Reading a minibinder's interface with a DUF3783 protein

A lone tryptophan sat in a loop of the binding site on this target, a DUF3783 domain-containing protein from the Terrabacteria group. Nearby lay a short strand flanked by helices, and a 91-residue minibinder met this surface with a long loop and its fourth helix. Every structure and binding effect described here was computed, and none was checked by experiment.

Target sequence: MKAHIVREPRCALLWRFDSSSAGYEAVERAAHACGVKLRLVGNAELGGIVGDLCAGKAAPAFAPLIAVPERPALIVSGLSHQTGELGRFIDLVRESGADLPLRAMVTPTSKGWTLSALLLELNREHDAVSEGGNP

Starting binder sequence: SLKELAKAEDFSPEEKKEALKELEEILKEAKKMSAKEIKKRFTELEDKFYPESGAMEVDENGERDIYPLESPLQRAIFREYIRLLREKKKQ

Predicted starting complex, target first:
């Protein structure tokens, strides 16, 4: 069986960050400059599969509320670390002054997770790495 | 604990052995390394075993620019890296 090369959608999901957030317009410009489509996600998307959300698909029916992080998050799909394009996008977002403390890239592993699972794992890893966090 | 994390990794037995060996070699030499040398060695390790997601960049606050969240071993490698960087700041 021959392997297929599948291009991941160039998309960034924004959790708890929207058009009223400081730096939003600069994040939009960064996304445009890098060919990245922005998608605002909220509670209605928590049961959605990350890869599907990045491809523009609707989340399934609303799932029961699960405790998820209050921190804003940026989840990036389709940009390569090795070419430097991922790093360039992140630099532009950071230069914007936007408050996006949680930042994850979508991987072959995480593209199959629900948004809620990814947000919980991302917040846990952020806490484990930060000087003030404990597991 | 590293052995338990390696058991969860979906690598061949040879890949697991090689990754753990390289990590342990870095840890043994870390006290003699500068922060720049530590970054170089950990970047090479992650690029070798996780080429699609090897991003070891940290900001001024010691937080990772972006997290891949691929496997328990990949996350443990980064945590060891940041622990060593923080130890260097204290020296």
């Amino acid at each position: 069986m021959k392997a297929h090369i599948v291009r991941e959608p160039r998309c960034a999901l924004l959790w708890r960050f929207d058009s009223s957030s400081a730096g939003y317009e600069a994040v939009e410009r960064a996304a445009h400059a890098c060919g990245v489509k922005l998608r605002l996600v909220g509670n209605a998307e928590l049961g959605g599969i990350v890869g599907d959300l990045c491809a523009g698909k609707a989340a399934p029916a609303f799932a029961p509320l699960i405790a998820v992080p209050e921190r804003p998050a940026l989840i990036v799909s389709g940009l390569s670390h090795q070419t430097g394009e991922l790093g360039r996008f992140i630099d532009l977002v950071r230069e914007s002054g936007a408050d996006l403390p949680l930042r994850a890239m979508v991987t072959p592993t995480s593209k199959g997770w629900t948004l809620s699972a990814l947000l919980l794992e991302l917040n846990r890893e952020h806490d484990a790495v930060s000087e003030g966090g404990n597991p | 604990s590293l052995k338990e994390l390696a058991k969860a990794e979906d690598f061949s037995p040879e890949e697991k052995k090689e990754a753990l060996k390289e990590l342990e070699e870095i840890l043994k030499e870390a006290k003699k390394m500068s922060a720049k040398e530590i970054k170089k060695r950990f970047t090479e390790l992650e690029d070798k075993f996780y080429p699609e997601s090897g991003a070891m960049e940290v900001d001024e606050n010691g937080e990772r620019d972006i997290y891949p969240l691929e496997s328990p071993l990949q996350r443990a490698i980064f945590r060891e890296y940041i622990r060593l960087l923080r130890e260097k700041k204290k020296q």

The starting design served as the current lead, and all edits were to the binder. The first mutant changed tyrosine 67 to methionine and arginine 86 to glutamine. Tyr67, in the loop, paired its backbone with target Arg103 and Met105 and rested against Leu122, Glu125 and Val129, while Arg86, on helix 4, hydrogen-bonded to the Val129 backbone. Predicted affinity decreased. Met67 kept the backbone pairing, but both positions lost Val129, probably loosening the hold on that helix.

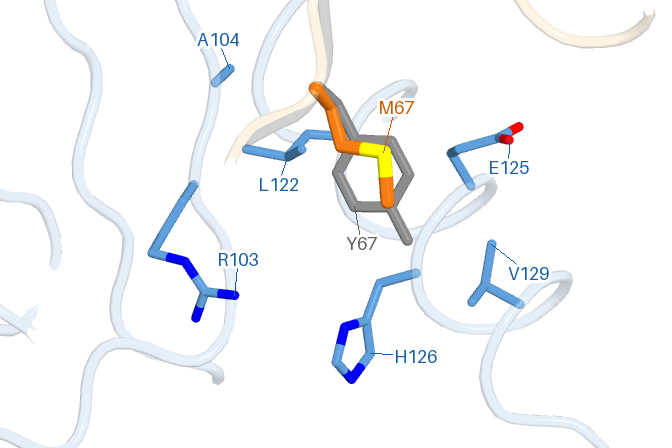
Tyrosine 67 to methionine near target Leu122, Glu125 and Val129, with the old side chain gray, the new one orange and target residues blue. Here and below, any dashes link polar atoms that lie close in one sampled model; the text counts only contacts that most of the models share.

Next came glutamate 52 to phenylalanine, proline 68 to serine and arginine 86 to lysine. Glu52 grazed target Met105, Pro68 leaned on it, and Arg86 bonded to Val129. The combination was predicted to be harmful. Phe52 reached target Pro108 and the other contacts survived, though binder Ala55 left target His81. Losing proline's rigidity may have mattered.

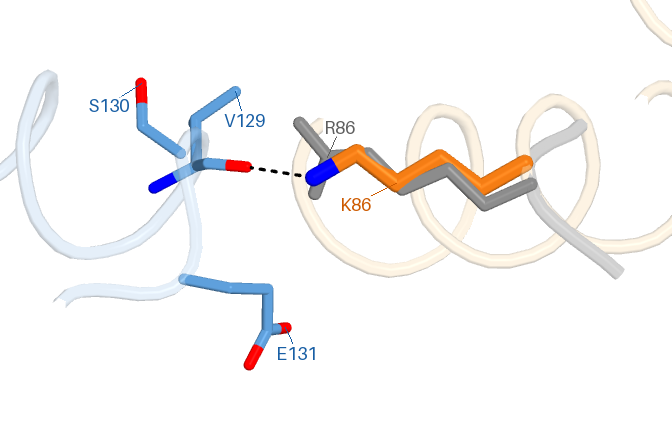
Arginine 86 to lysine beside target Val129, Ser130 and Glu131.

Tyrosine 67 to isoleucine was paired with leucine 69 to glycine. Both old residues touched target Leu122 and Glu125, and Leu69 also met Trp113 and Glu121. This mutant was far less likely to bind, by the model, which could not place it reliably. Glycine presumably left a hydrophobic patch uncovered.

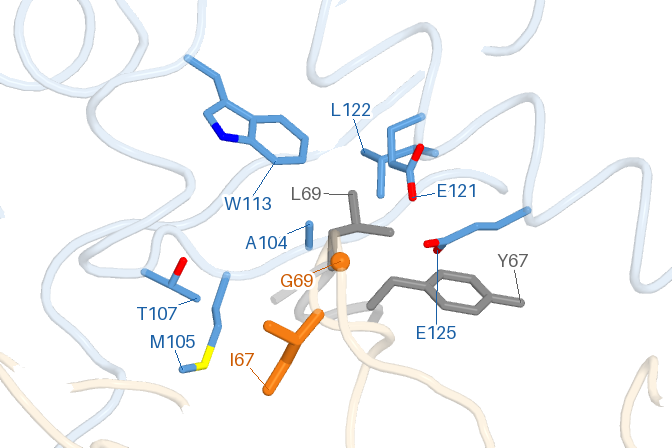
Tyrosine 67 to isoleucine and leucine 69 to glycine, with target Trp113, Leu122 and Glu125.

Another mutant changed aspartate 59 to valine and isoleucine 82 to arginine. Asp59 brushed target Arg94 and Arg103, and Ile82, on helix 4, lay against Val129. Predicted affinity fell sharply, with no dependable binding arrangement. Removing an acid near arginines and putting a charge beside valine could each have hurt.

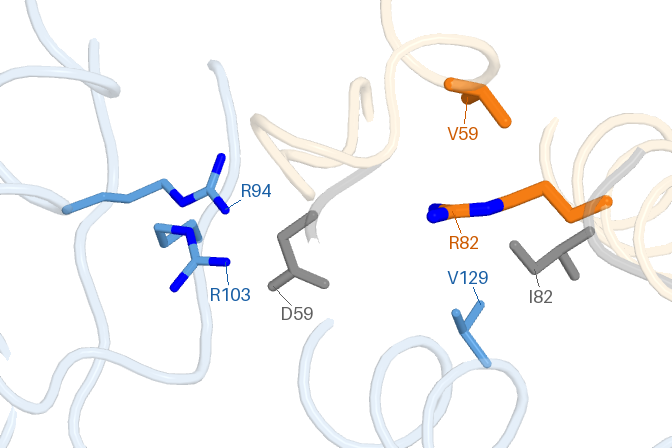
Aspartate 59 to valine and isoleucine 82 to arginine, with target Arg94, Arg103 and Val129.

Proline 68 to threonine and arginine 86 to methionine altered the contacts with target Met105 and Val129, respectively. They were expected to reduce affinity greatly. Thr68 still touched Met105 and binder Asp47 gained a hydrogen bond to target His81, but Met86 found no lasting partner. That lost bond and a floppier loop were plausible causes.

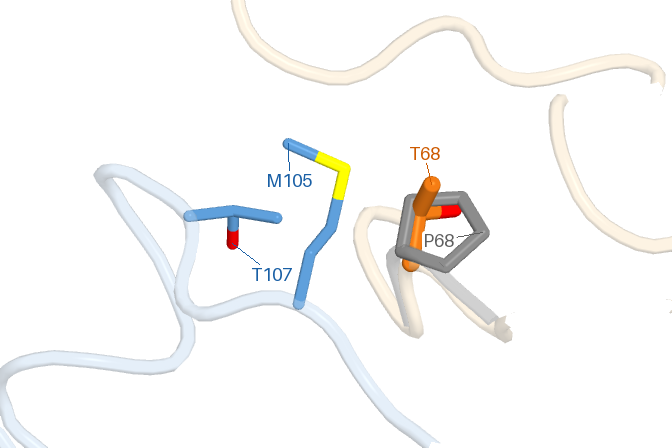
Proline 68 to threonine beside target Met105 and Thr107.

Serine 53 to isoleucine, leucine 69 to asparagine and phenylalanine 78 to methionine followed. The old residues touched target Met105, the Trp113 patch and Val129, in that order. Binding was predicted to diminish severely, and the complex was uncertain. Polar asparagine seemed poorly suited to lying between tryptophan and leucine.

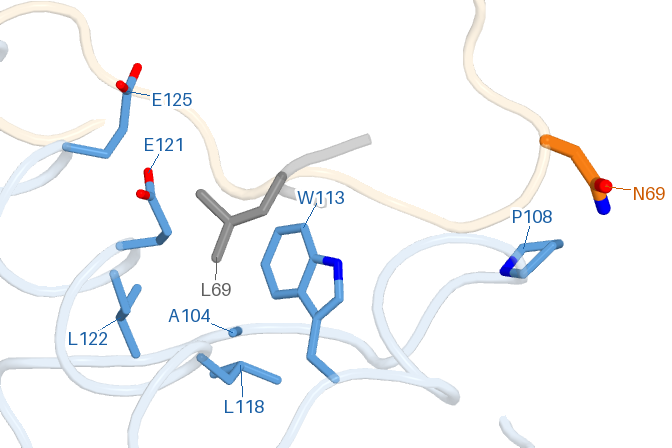
Leucine 69 to asparagine, overlaid on the earlier design's pose, near target Trp113, Leu118 and Leu122.

The next mutant combined alanine 55 to glycine, isoleucine 66 to valine and isoleucine 82 to methionine. Ala55 touched target His81, Ile82 touched Val129, and Ile66 sat among Val76, Leu86, Ile90 and the strand from Arg103 to Met105. Predicted affinity increased, and this became the current lead. Val66 kept Leu86, Ile90, Ala104 and Met105, while Gly55 and Met82 only skimmed their partners. These lighter contacts did not explain the gain.

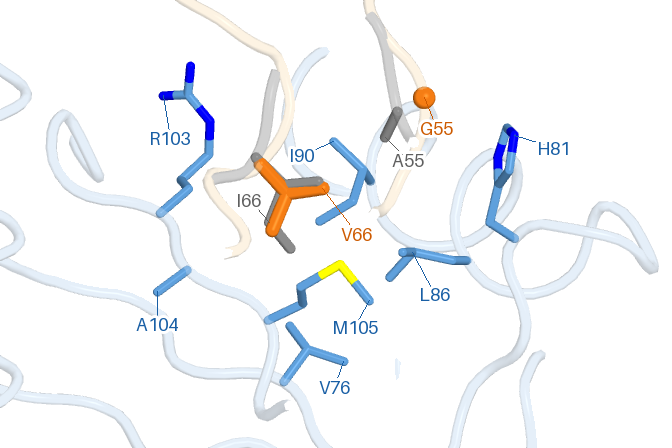
Isoleucine 66 to valine and alanine 55 to glycine, with target His81, Leu86, Ile90 and Met105.

On that background came aspartate 59 to tyrosine, arginine 75 to methionine and arginine 86 to phenylalanine. Asp59 now formed a salt bridge with target Arg94, Arg75 on helix 4 formed one with Glu121, and Arg86 bonded to Val129. The edits were predicted to be very harmful. No trustworthy complex emerged, probably because the new side chains could not replace those polar links.

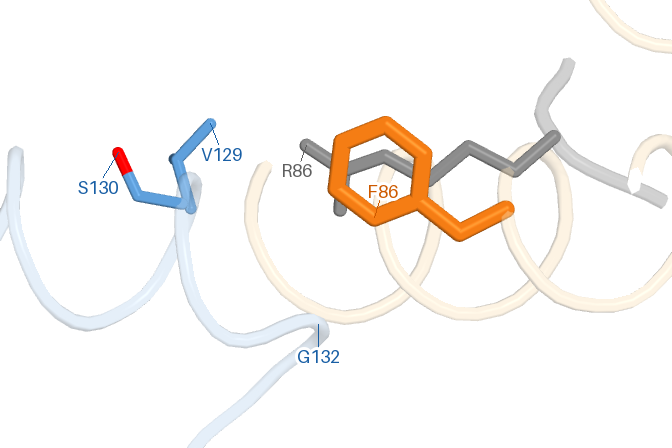
Arginine 86 to phenylalanine near target Val129, Ser130 and Gly132.

Glycine 54 to tyrosine was tried with tyrosine 67 to phenylalanine. Gly54's backbone bonded to target His81, and Tyr67 lay along the strand and the Leu122 helix. Predicted affinity dropped steeply. Phe67 kept tyrosine's contacts and added His126, while Tyr54 reached target His81, Leu86 and Gly87. However, binder Val66 lost Leu86, and binder Asp59 and Glu63 also lost contacts, suggesting that the new ring displaced the loop.

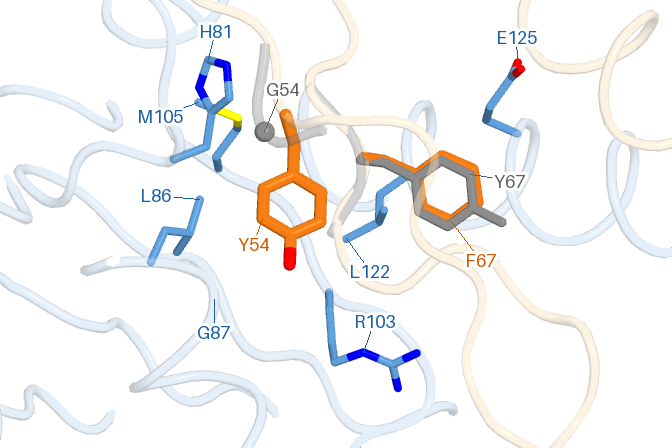
Glycine 54 to tyrosine and tyrosine 67 to phenylalanine, with target His81, Leu86 and Leu122.

Then came tyrosine 67 to isoleucine, leucine 69 to valine and arginine 75 to phenylalanine. All three old residues touched target Glu125, with Leu69 also covering Trp113 and Arg75 bridging to Glu121. By the model, binding became much less likely, and its geometry was unresolved. Shorter hydrophobic side chains and a lost charge probably weakened the same patch together.

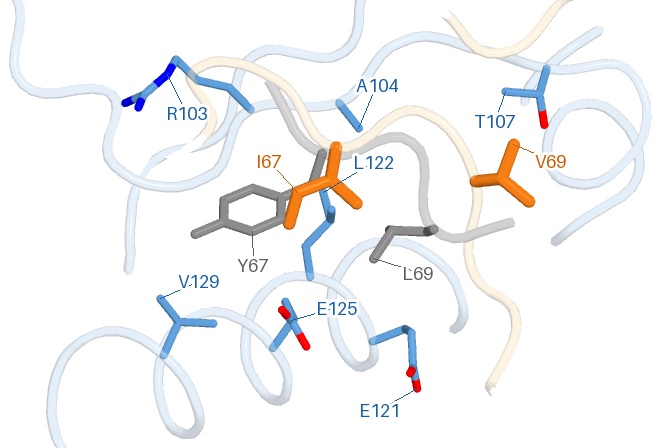
Leucine 69 to valine and tyrosine 67 to isoleucine, with target Glu121, Leu122 and Glu125.

The following mutant changed lysine 36 to glutamate, glutamate 52 to aspartate and aspartate 65 to proline. Lys36, on helix 3, had no regular partner, and Glu52 touched target Pro108. Asp65 sat near like-charged target Asp91, formed a salt bridge with Arg94 and bonded through its backbone to Arg103. The set was expected to reduce affinity. Asp52 kept Pro108 and Pro65 kept the backbone bond, but the salt bridge vanished and binder Glu63 lost target His126 and Ser130. Those losses may have outweighed any relief from repulsion.

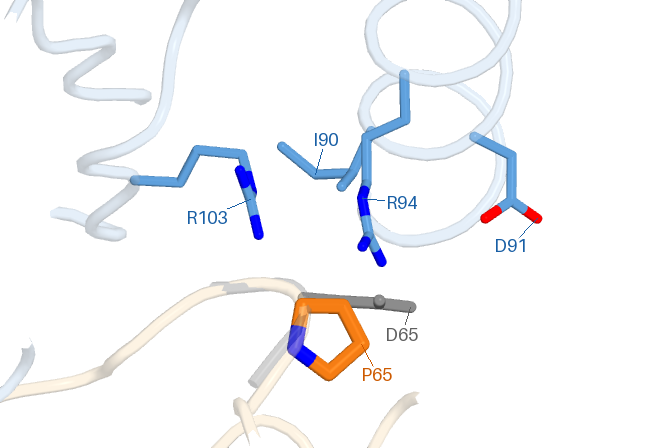
Aspartate 65 to proline near target Asp91, Arg94 and Arg103.

Alanine 6 to valine accompanied valine 66 to tryptophan. Ala6, on helix 1, had no steady partner, while Val66 touched target Leu86, Ile90, Ala104 and Met105. The pair was predicted to boost binding and became the current lead. Val6 stayed off the interface. Trp66 kept Leu86 and Met105, trading Ile90 and Ala104 for His81, Gly87 and Arg103. Binder Ser53 took over the His81 bond from Gly54 and settled against target Met105 and Thr107. The broad ring spanning helix, loop and strand was the likelier cause, though it was not tested alone.

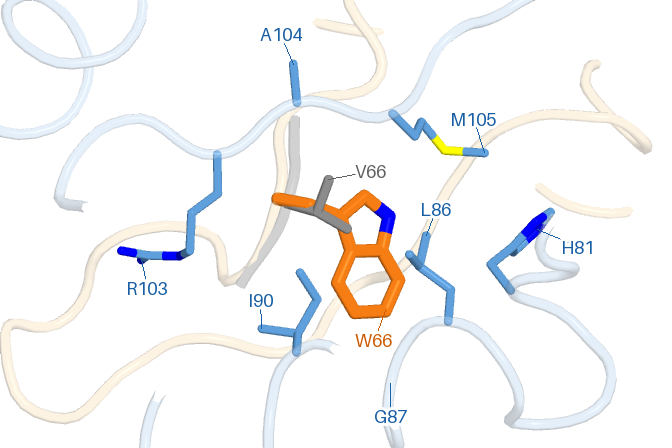
Valine 66 to tryptophan among target His81, Leu86, Gly87, Arg103 and Met105.

Tyrosine 50 to arginine and arginine 75 to lysine came next. Tyr50 only glanced off target His81, whereas Arg75 bridged to Glu121 and lay against Glu125. Predicted affinity decreased greatly, leaving no credible complex. Lysine kept the charge but perhaps lacked arginine's reach, or Arg50 may have disturbed the loop.

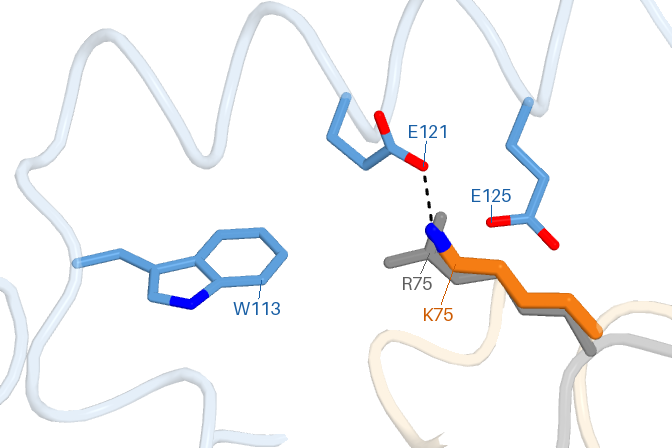
Arginine 75 to lysine near target Trp113, Glu121 and Glu125.

Another mutant carried glutamate 63 to glutamine, arginine 75 to alanine and arginine 79 to methionine. Glu63 hydrogen-bonded to target His126, and the arginines paired with Glu121 and Glu125. A large loss of affinity was expected, and the model could not settle the binder in place. Helix 4 had presumably lost its electrostatic hold on those glutamates.

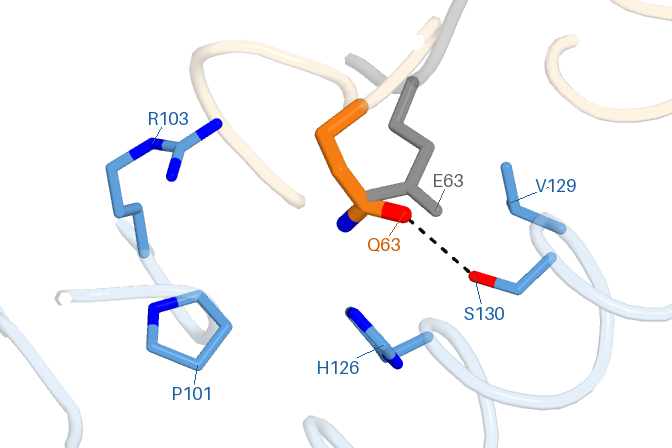
Glutamate 63 to glutamine near target Arg103, His126 and Ser130.

Tyrosine 50 to phenylalanine was combined with tyrosine 67 to serine. Tyr50 grazed target His81, and Tyr67 covered Leu122, Glu125, His126 and Val129. These edits were predicted to diminish binding strongly. Phe50 had no stable contact. Ser67 kept the strand pairing and hydrogen-bonded to Glu125, but gave up the ring's packing, and binder Glu52 and Ser53 lost contacts too. Backbone pairing apparently did not suffice.

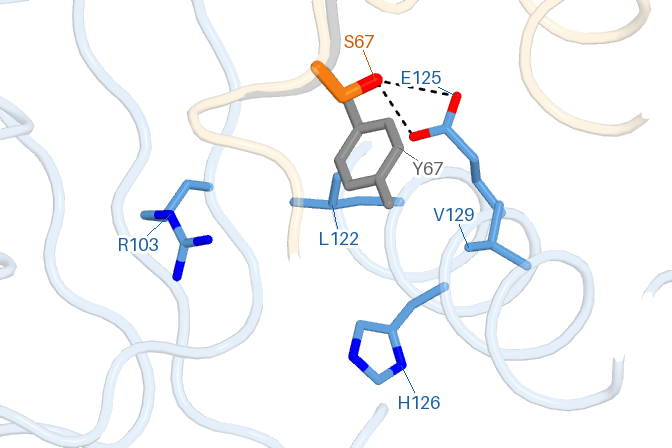
Tyrosine 67 to serine near target Leu122, Glu125, His126 and Val129.

Glycine 55 to arginine, glutamate 60 to aspartate and arginine 79 to proline were made together. Gly55 skimmed target His81, while Glu60 and Arg79 formed salt bridges with Arg94 and Glu125. The model rated binding far less likely and gave no reliable arrangement. Proline could have both removed a salt bridge and distorted helix 4.

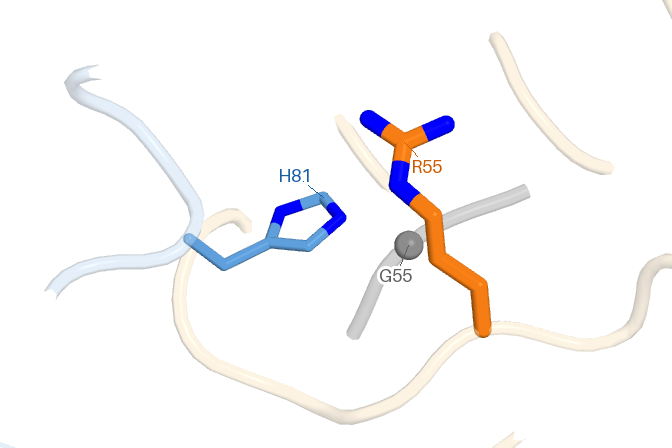
Glycine 55 to arginine beside target His81.

Tyrosine 67 to tryptophan and arginine 79 to isoleucine both replaced neighbors of target Glu125, one lying against it and one forming a salt bridge. Predicted affinity plunged, and the binder's position was uncertain. The larger ring may not have fitted, though the missing charge could also account for it.

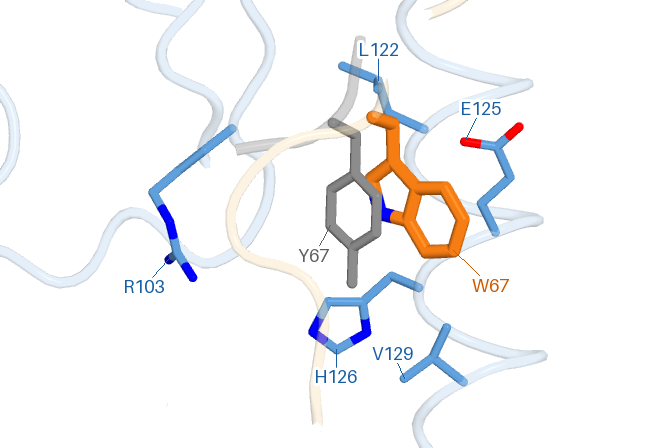
Tyrosine 67 to tryptophan near target Leu122, Glu125 and His126.

Leucine 69 to isoleucine went with glutamate 70 to methionine. Leu69 touched target Trp113, Leu122 and Glu125, and Glu70 hydrogen-bonded to Thr107 and Thr109. The pair was predicted to be highly harmful, with no convincing complex. Methionine could not reproduce glutamate's side-chain bonds, and isoleucine's earlier branching may have fitted poorly.

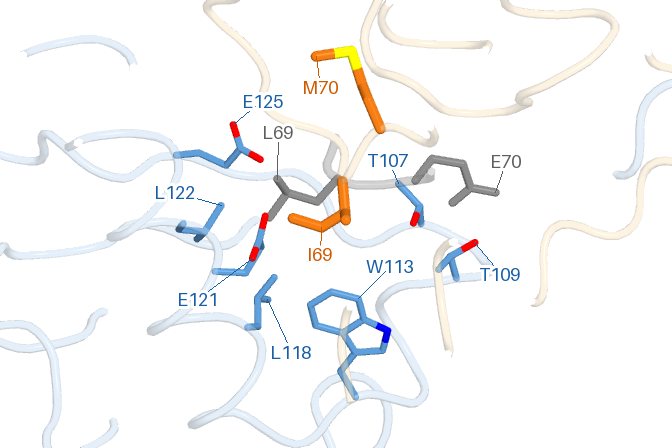
Leucine 69 to isoleucine and glutamate 70 to methionine, with target Thr107, Thr109 and Trp113.

Glutamate 52 to arginine and glutamate 70 to phenylalanine changed the residues meeting target Pro108 and the threonines on either side. They were expected to reduce affinity drastically, and the model found no firm placement. Loss of Glu70's hydrogen bonds was again a plausible reason.

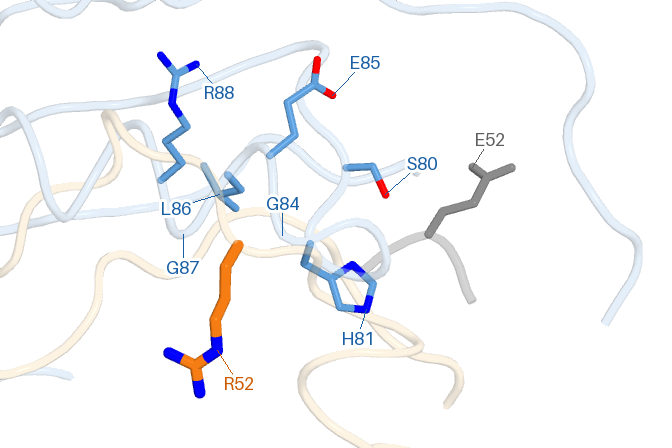
Glutamate 52 to arginine, overlaid on the earlier design's pose, with target His81, Glu85 and Arg88.

The best design overall therefore carried alanine 6 to valine, alanine 55 to glycine, isoleucine 66 to tryptophan (by way of valine) and isoleucine 82 to methionine. Its predicted affinity was far above that of the starting design, and its interface was modeled with confidence.

Final binder sequence: SLKELVKAEDFSPEEKKEALKELEEILKEAKKMSAKEIKKRFTELEDKFYPESGGMEVDENGERDWYPLESPLQRAIFREYMRLLREKKKQ

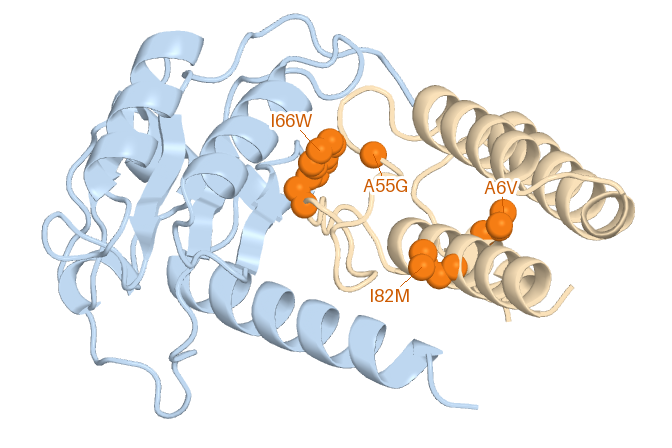
The whole final complex, with the target pale blue, the binder pale orange and side chains that differ from the start as orange spheres.

Since edits always came in groups, the lessons for single positions remained inferences. The predictions favored a binder loop paired with the target strand at Arg103 and Met105. In that loop they favored tryptophan at 66 against target His81, Leu86 and Gly87, tyrosine at 67 over Leu122 and Val129, proline at 68 on Met105, and leucine at 69 against Trp113. Around this core, they favored binder Glu70 at the target threonines, acids facing target Arg94, binder Arg75 and Arg79 opposite target Glu121 and Glu125, and binder Arg86 bonding to the target backbone at the helix's end. They weighed against shrinking binder positions 67 or 69, adding bulk at 54 or 55, putting proline in helix 4, and trading charged contacts for hydrophobic side chains.